Designing a minibinder against a Galerucinae protein

The target is the 52 kDa repressor of the inhibitor of the protein kinase-like isoform X2, from Galerucinae. The sequence used here may be just one domain of it.

Target sequence: MVFKCCVNGCNNYNKDAQMHIFPKDRALYDIWINKIDREDLKVKPMDRVRKSYRICTIHFGSKARYVGLRNKSTLKCDAIPSLFPNTVHRREG

Starting binder, 84 residues: HFHYNIDEEFIEYIYKKLKNLSDSQKEEVKDELKELGEDAAENEESAEDLFLDIVDYLRWDFKFEFKSEKDEEELFNRVEELKQ

Predicted starting complex, target first:
């Protein structure tokens, strides 16, 4: 199965970067949904989003993650995505 | 096509890790572990991906922390053994 990161402007797939399921806690889930800021996700039930969508690890800072075995990360209990693609500038290579 | 057999032995292992669960909390954990396993199989996720999803759940809902790297490896190995 192929997951593409749900963040607009991110082109990572599950082969390119580690993917994270959305949290089950409603309060934390709502924070993530608002940070990702996709209207189509905001209207979906949480159980549908948790089943079908992932966010890749690059959107979390090092303070939000534990690095575990095999250099894989798990999220701290209060992790919030905070790193999103920037607007492309004229020095795009 | 494969499956993850979230059996009673694995579920009891998780109960011991979380300690002092009520009967309702045990049922909730059991249901979520089975759902994660079913979703992982449906999405053709690796045992490593399922392991990471389980750990995230345990951290979110129970503030779980591994005692050591060996403790983390033990859980990973048990999740690998669930794949059929």
């Amino acid at each position: 199965m192929v997951f593409k990161c749900c963040v607009n402007g991110c082109n990572n797939y599950n082969k390119d970067a580690q993917m994270h399921i959305f949290p089950k806690d409603r309060a934390l889930y709502d924070i993530w949904i608002n940070k990702i800021d996709r209207e189509d996700l905001k209207v979906k039930p949480m159980d549908r989003v948790r089943k079908s969508y992932r966010i890749c690890t690059i959107h979390f800072g090092s303070k939000a993650r534990y690095v575990g075995l095999r250099n894989k990360s798990t999220l701290k209990c209060d992790a919030i995505p905070s790193l999103f693609p920037n607007t492309v500038h004229r020095r795009e290579g | 096509h494969f499956h993850y057999n979230i059996d009673e032995e694995f579920i009891e292992y998780i109960y011991k890790k979380l300690k002092n669960l009520s009967d309702s909390q045990k049922e909730e954990v059991k249901d979520e572990l089975k759902e994660l396993g079913e979703d992982a199989a449906e999405n053709e996720e690796s045992a490593e991906d399922l392991f990471l999803d389980i750990v995230d759940y345990l951290r979110w809902d129970f503030k779980f922390e591994f005692k050591s790297e060996k403790d983390e490896e033990e859980l990973f190995n048990r999740v690998e053994e669930l794949k059929q």

The site on the target includes loop residues M1, F3, Q18 to I21, P23, K24 and C77, helical residues L28, W32, R50 and K51, and strand residues L69, K72 and L75. All structures and changes in binding here are computed, not measured. Each round makes one or two replacements in the parent sequence, the best binder so far, and is compared with it. Numbered positions always belong to the binder.

Round 1. Does D to E at position 56 disrupt association with the target? Prediction: yes, association is disrupted. In the parent, D56 in helix 3 hydrogen-bonds to the backbone of target L75. Glutamate keeps the charge but is one carbon longer, which may spoil the fit, though the variant has no reliable pose to inspect. D56 stays.

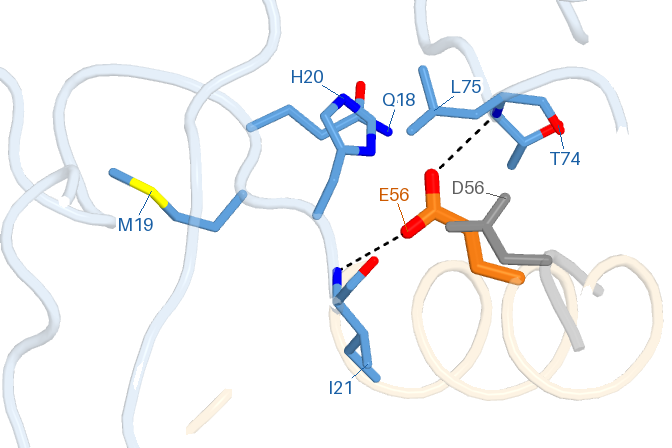
D to E at position 56 near target H20, I21 and L75, with the old side chain gray, the new one orange and target residues blue. These views use one predicted model apiece and draw its polar contacts as dashes; some don't hold up in repeat predictions, and the text doesn't count them.

Round 2. Does N to K at position 43 reduce affinity for the target? Prediction: yes, affinity seems to decrease. N43, in helix 2, rests against target M1 and F3 and hydrogen-bonds to the backbone of target K51. A long, positive lysine may suit this basic neighborhood poorly, but the variant cannot be placed with confidence. N43 stays.

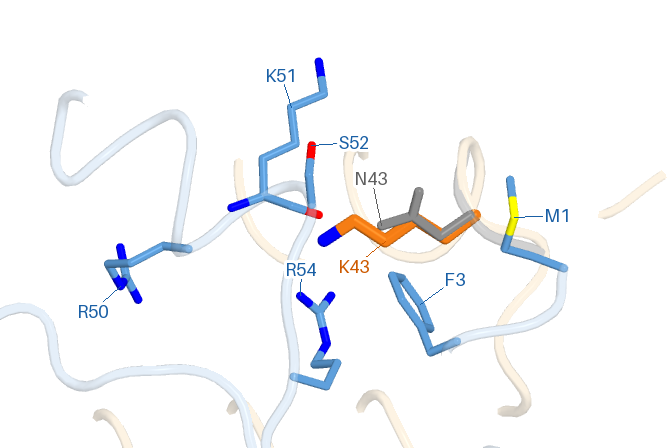
N to K at position 43, overlaid on the earlier pose, near target M1, F3 and K51.

Round 3. Assume E to M at position 45 is introduced. Does binding drop? Prediction: no, it stays about level. Loop residue E45 touches target F3 and forms a salt bridge with target R54. Methionine keeps the F3 contact, while binder D53 takes over the bridge, perhaps offsetting its loss. The parent is unchanged.

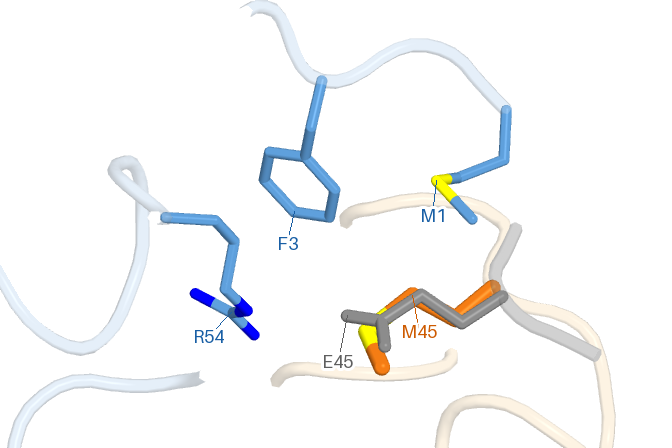
E to M at position 45, with target M1, F3 and R54.

Round 4. Does D to T at position 56 make the binder stickier? Prediction: no, less sticky. Threonine is uncharged and branches close to the backbone, so it may be unable to copy aspartate's hydrogen bond to target L75. With the pose again uncertain, this remains a guess. D56 stays.

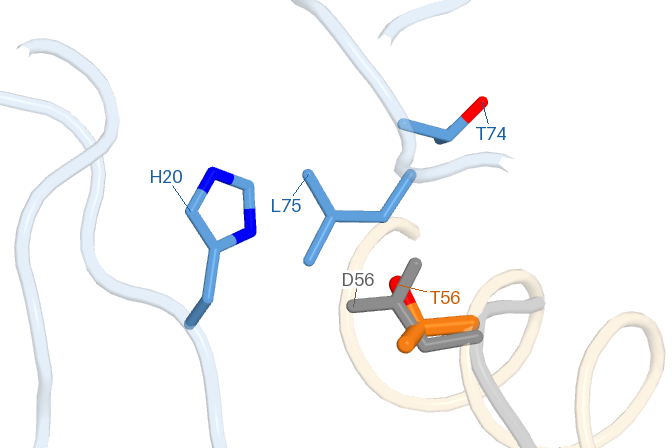
D to T at position 56, with target H20, T74 and L75.

Round 5. Do W to L at position 60 and K to L at position 83 disrupt association? Prediction: no, association is strongly promoted. In helix 3, W60 lies against target I21, F22, P23, W32 and C77. The smaller leucine keeps the last three and trades the first two for L28 and L75. Binder D61 gains hydrogen bonds to the backbone of target K24 and D25, while N43 and E45 lose contacts. Position 83, in a loop, makes no lasting contact either way. A closer fit around position 60 is plausible, but neither replacement is tested alone. Both enter the parent sequence.

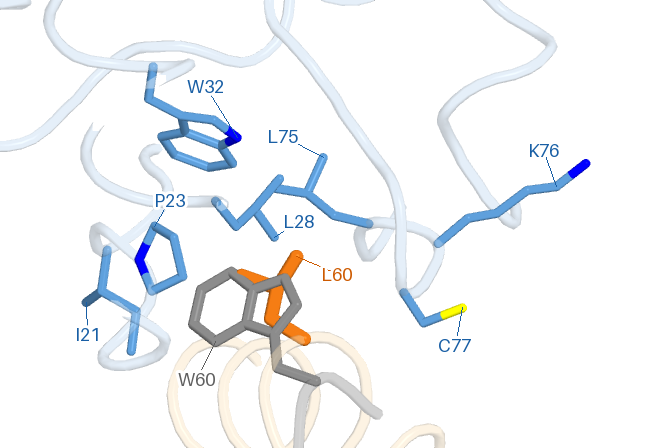
W to L at position 60, with target P23, L28, W32, L75 and C77.

Round 6. Do F to Q at position 51 and E to H at position 73 reduce affinity? Prediction: yes, affinity seems to decrease. F51, in helix 3, has no stable target contact, and glutamine only grazes target R70. In helix 4, histidine touches target L69 more fully than glutamate does. Elsewhere, binder E80 gains a salt bridge with target R70, and binder D39 loses one with target K51. These mixed changes single out no cause, and neither replacement is kept.

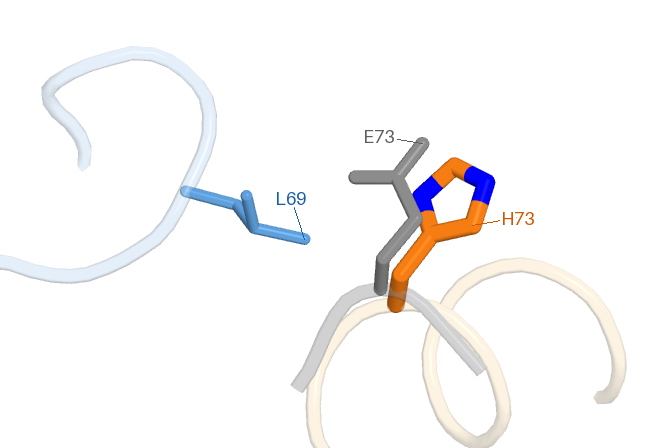
E to H at position 73, beside target L69.

Round 7. Assume E to N at position 28 and D to E at position 53 are introduced. Does binding drop? Prediction: yes, it drops. Neutral asparagine in helix 2 gives up the salt bridge from E28 to target K24. In helix 3, either acid at position 53 touches target I21. The lost charge pair may matter, though the longer glutamate could contribute too. The parent stands.

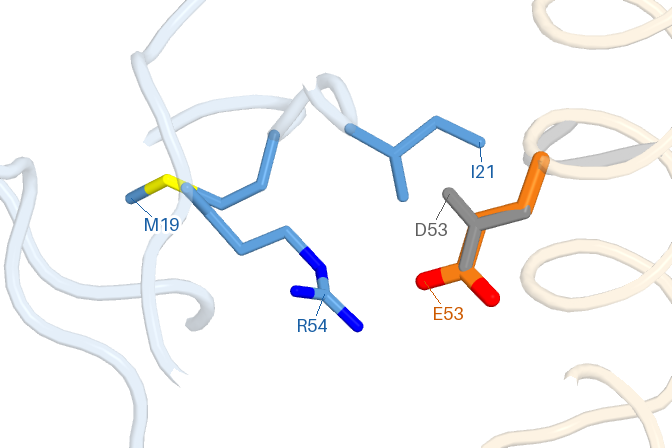
D to E at position 53, with target M19, I21 and R54.

Round 8. Do K to Y at position 34 and L to K at position 83 make the binder stickier? Prediction: no, about equally sticky. Neither position 34, in helix 2, nor position 83 holds a contact with the target before or after. Restoring K83 at no evident cost hints that position 60 matters more in round 5. The parent keeps K34 and L83.

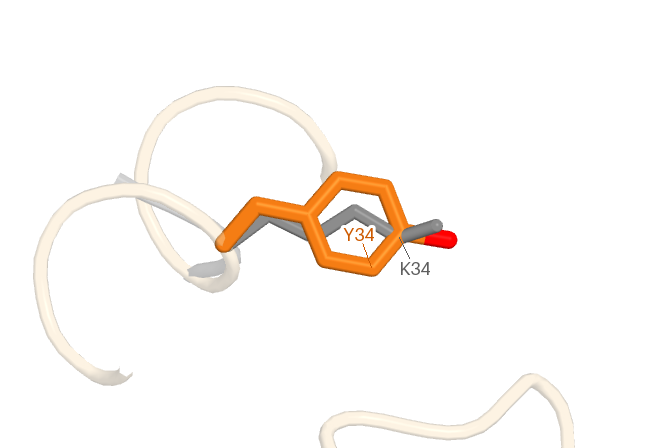
K to Y at position 34, with no target residue near enough to draw.

Round 9. Do E to F at position 44 and L to I at position 60 disrupt association? Prediction: yes, association is disrupted. Loop residue E44 brushes target M1, and phenylalanine loses even that. Isoleucine retains target P23 and L75 but loses leucine's contacts with L28, W32 and C77. Its earlier branch point may fit this patch poorly, although the two replacements cannot be separated. Both are dropped.

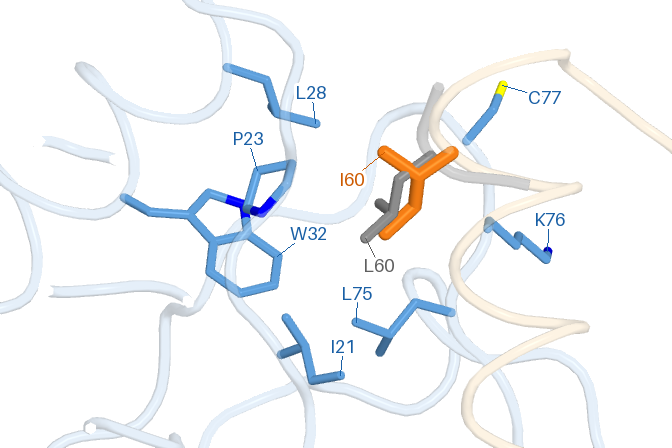
L to I at position 60, with target P23, L28, W32, L75 and C77.

Round 10. Do D to E at position 39 and E to A at position 65 reduce affinity? Prediction: yes, affinity seems to decrease. D39, in helix 2, forms a salt bridge with target K51, whereas the longer glutamate merely leans on it. Loop position 65 stays clear of the target. The charge pair may depend on reach, but an indirect effect of alanine is also possible. Neither is kept.

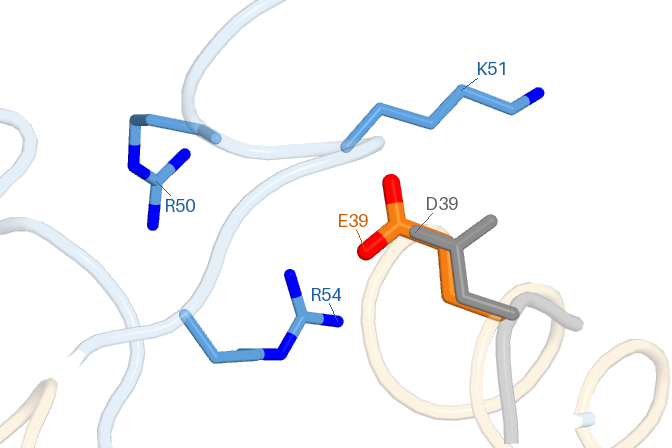
D to E at position 39, with target R50, K51 and R54.

Round 11. Assume R to I at position 59 is introduced. Does binding drop? Prediction: no, it rises. R59, in helix 3, touches target Y66 and hydrogen-bonds to target T74. Isoleucine instead sits against target K76 and C77. Binder E48 gains a salt bridge with target K72, and binder F51 reaches target L69. Binder V55 leaves target T74, and D56 releases the target L75 backbone. A compact, nonpolar side chain may settle better than a positive one beside a lysine. I59 joins the parent sequence.

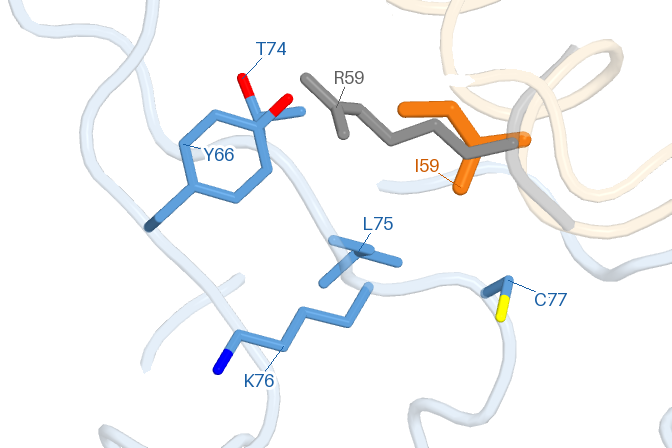
R to I at position 59, with target Y66, T74, K76 and C77.

Round 12. Does D to E at position 56 make the current parent stickier? Prediction: no, less sticky. D56 now touches target H20 and I21, hydrogen-bonding to H20 and the I21 backbone. Glutamate keeps H20 but exchanges I21 for L75 and its backbone. The extra length seems to put the carboxylate in a less favorable spot. D56 stays.

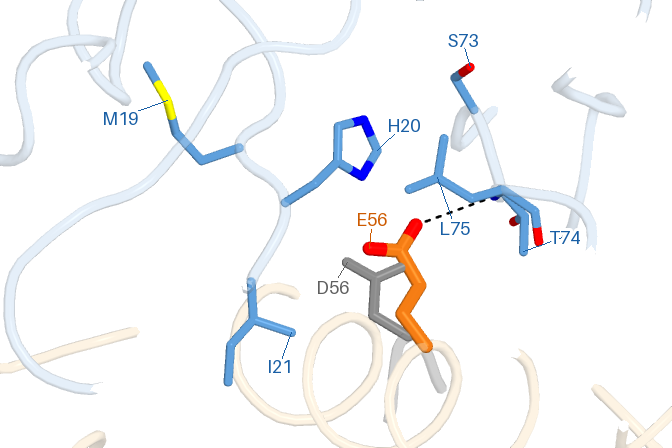
D to E at position 56, with target H20, I21 and L75.

Round 13. Does E to M at position 45 disrupt the current parent's association? Prediction: no, association is promoted. Here E45 offers only a salt bridge with target R54, while methionine lies against target M1 and F3. Binder D39 and N43 each lose a contact. In round 3, glutamate already touches F3, so methionine may add more nonpolar contact this time. M45 is carried forward.

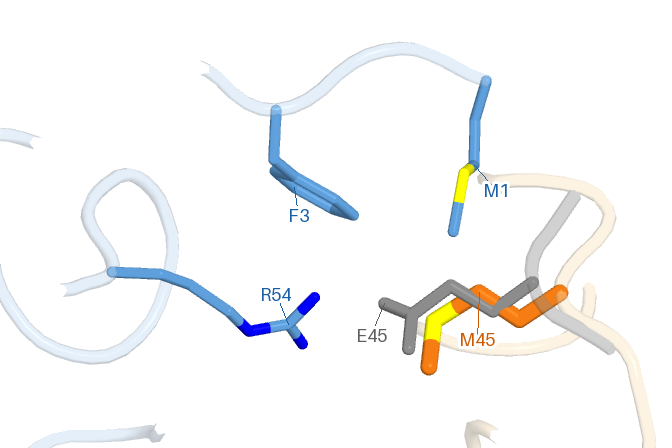
E to M at position 45, beside target M1, F3 and R54.

Round 14. Does L to A at position 60 reduce affinity? Prediction: no, affinity seems steady. Alanine gives up target P23, L28, W32 and L75, touching I21 and making a backbone-to-backbone hydrogen bond with K24 as the pose shifts. Binder E32 and D39 lose their salt bridges, while D61 gains one with target R50 and L52 gains contacts with target Q18 and N71. Repositioning may compensate for the small side chain, so leucine is not the only workable choice. The parent retains L60.

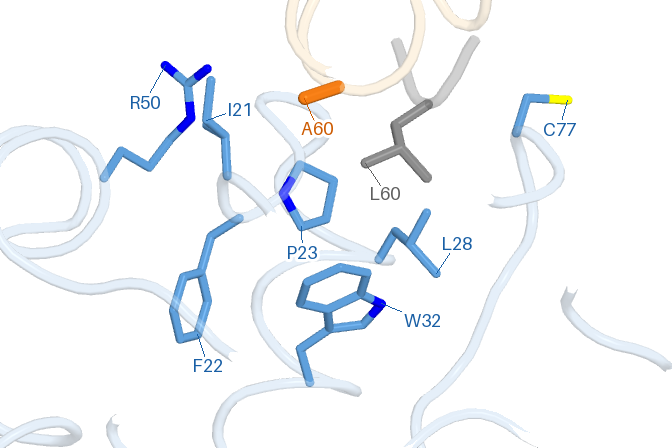
L to A at position 60, with target I21, P23, L28 and W32.

Round 15. Assume L to S at position 52 is introduced. Does binding drop? Prediction: no, it stays about level. L52, in helix 3, rests on target Q18 and K72. Serine instead hydrogen-bonds to target Q18 and the M19 backbone, apparently an even trade on this polar surface. Binder M45 also leaves target M1, so that contact may be dispensable. L52 stays.

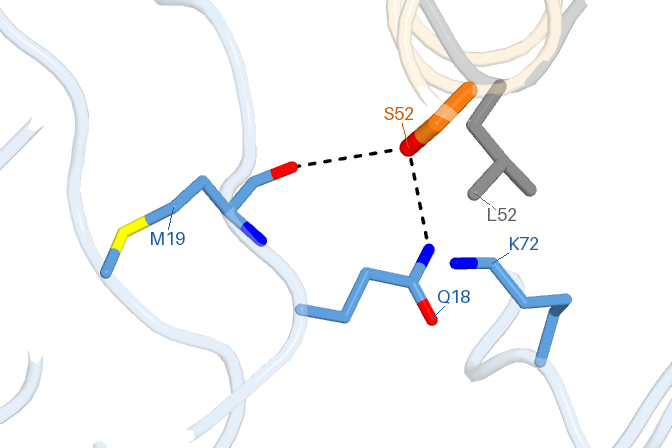
L to S at position 52, with target Q18, M19 and K72.

Round 16. Does D to V at position 56 make the binder stickier? Prediction: no, far less sticky. Valine still touches target I21, but its nonpolar side chain cannot make aspartate's hydrogen bonds to target H20 and the I21 backbone. Binder M45, L60 and D61 each lose a contact, though I59 and L60 gain others. Leaving those polar target groups without a partner probably explains much of the loss. D56 stays.

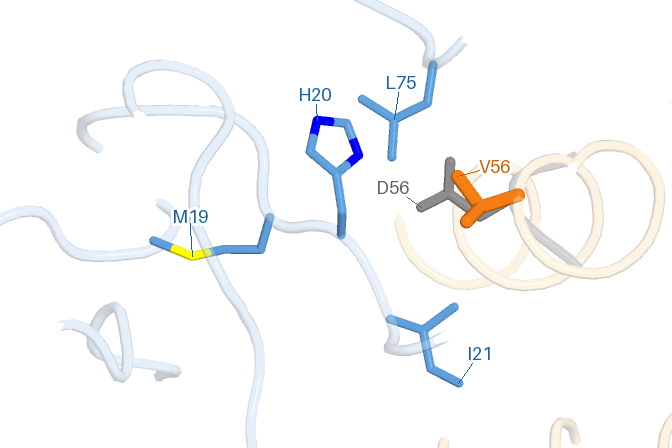
D to V at position 56, with target H20, I21 and L75.

The best design comes from round 13 and carries M45, I59, L60 and L83. It is predicted to bind far better than the start, with a confidently modelled interface.

Final binder: HFHYNIDEEFIEYIYKKLKNLSDSQKEEVKDELKELGEDAAENEMSAEDLFLDIVDYLILDFKFEFKSEKDEEELFNRVEELLQ

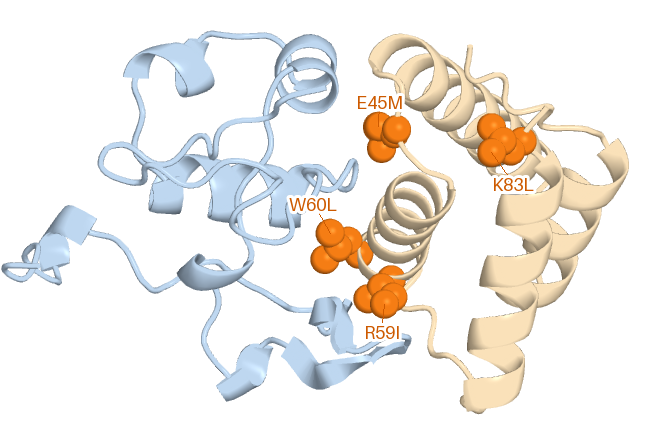
The final complex, with the target pale blue, the binder pale orange and side chains that differ from the start as orange spheres.

What does this target want from a binder? The predictions most clearly favor aspartate at position 56, a short acid that hydrogen-bonds to target H20 and the I21 backbone. Nearby, they favor nonpolar side chains of moderate size: isoleucine at position 59 against target K76 and C77, and leucine at position 60 against target P23, L28, W32 and L75, although alanine does about as well in a shifted pose. Methionine at position 45 suits target M1 and F3 in the later parent, and position 52 accepts leucine or serine.

Around this core, the modelled interface pairs binder acids E32, D39, E48 and D53 with the target's lysines and arginines. Binder D61 holds the backbone of target K24 and D25, and binder F51, E72, E73 and F76 gather around target L69. The predictions argue against glutamate, threonine or valine at position 56 and lysine at position 43. More tentatively, since the evidence comes from paired replacements, they discourage tryptophan or isoleucine at position 60 and replacements that break the salt bridges at positions 28 and 39.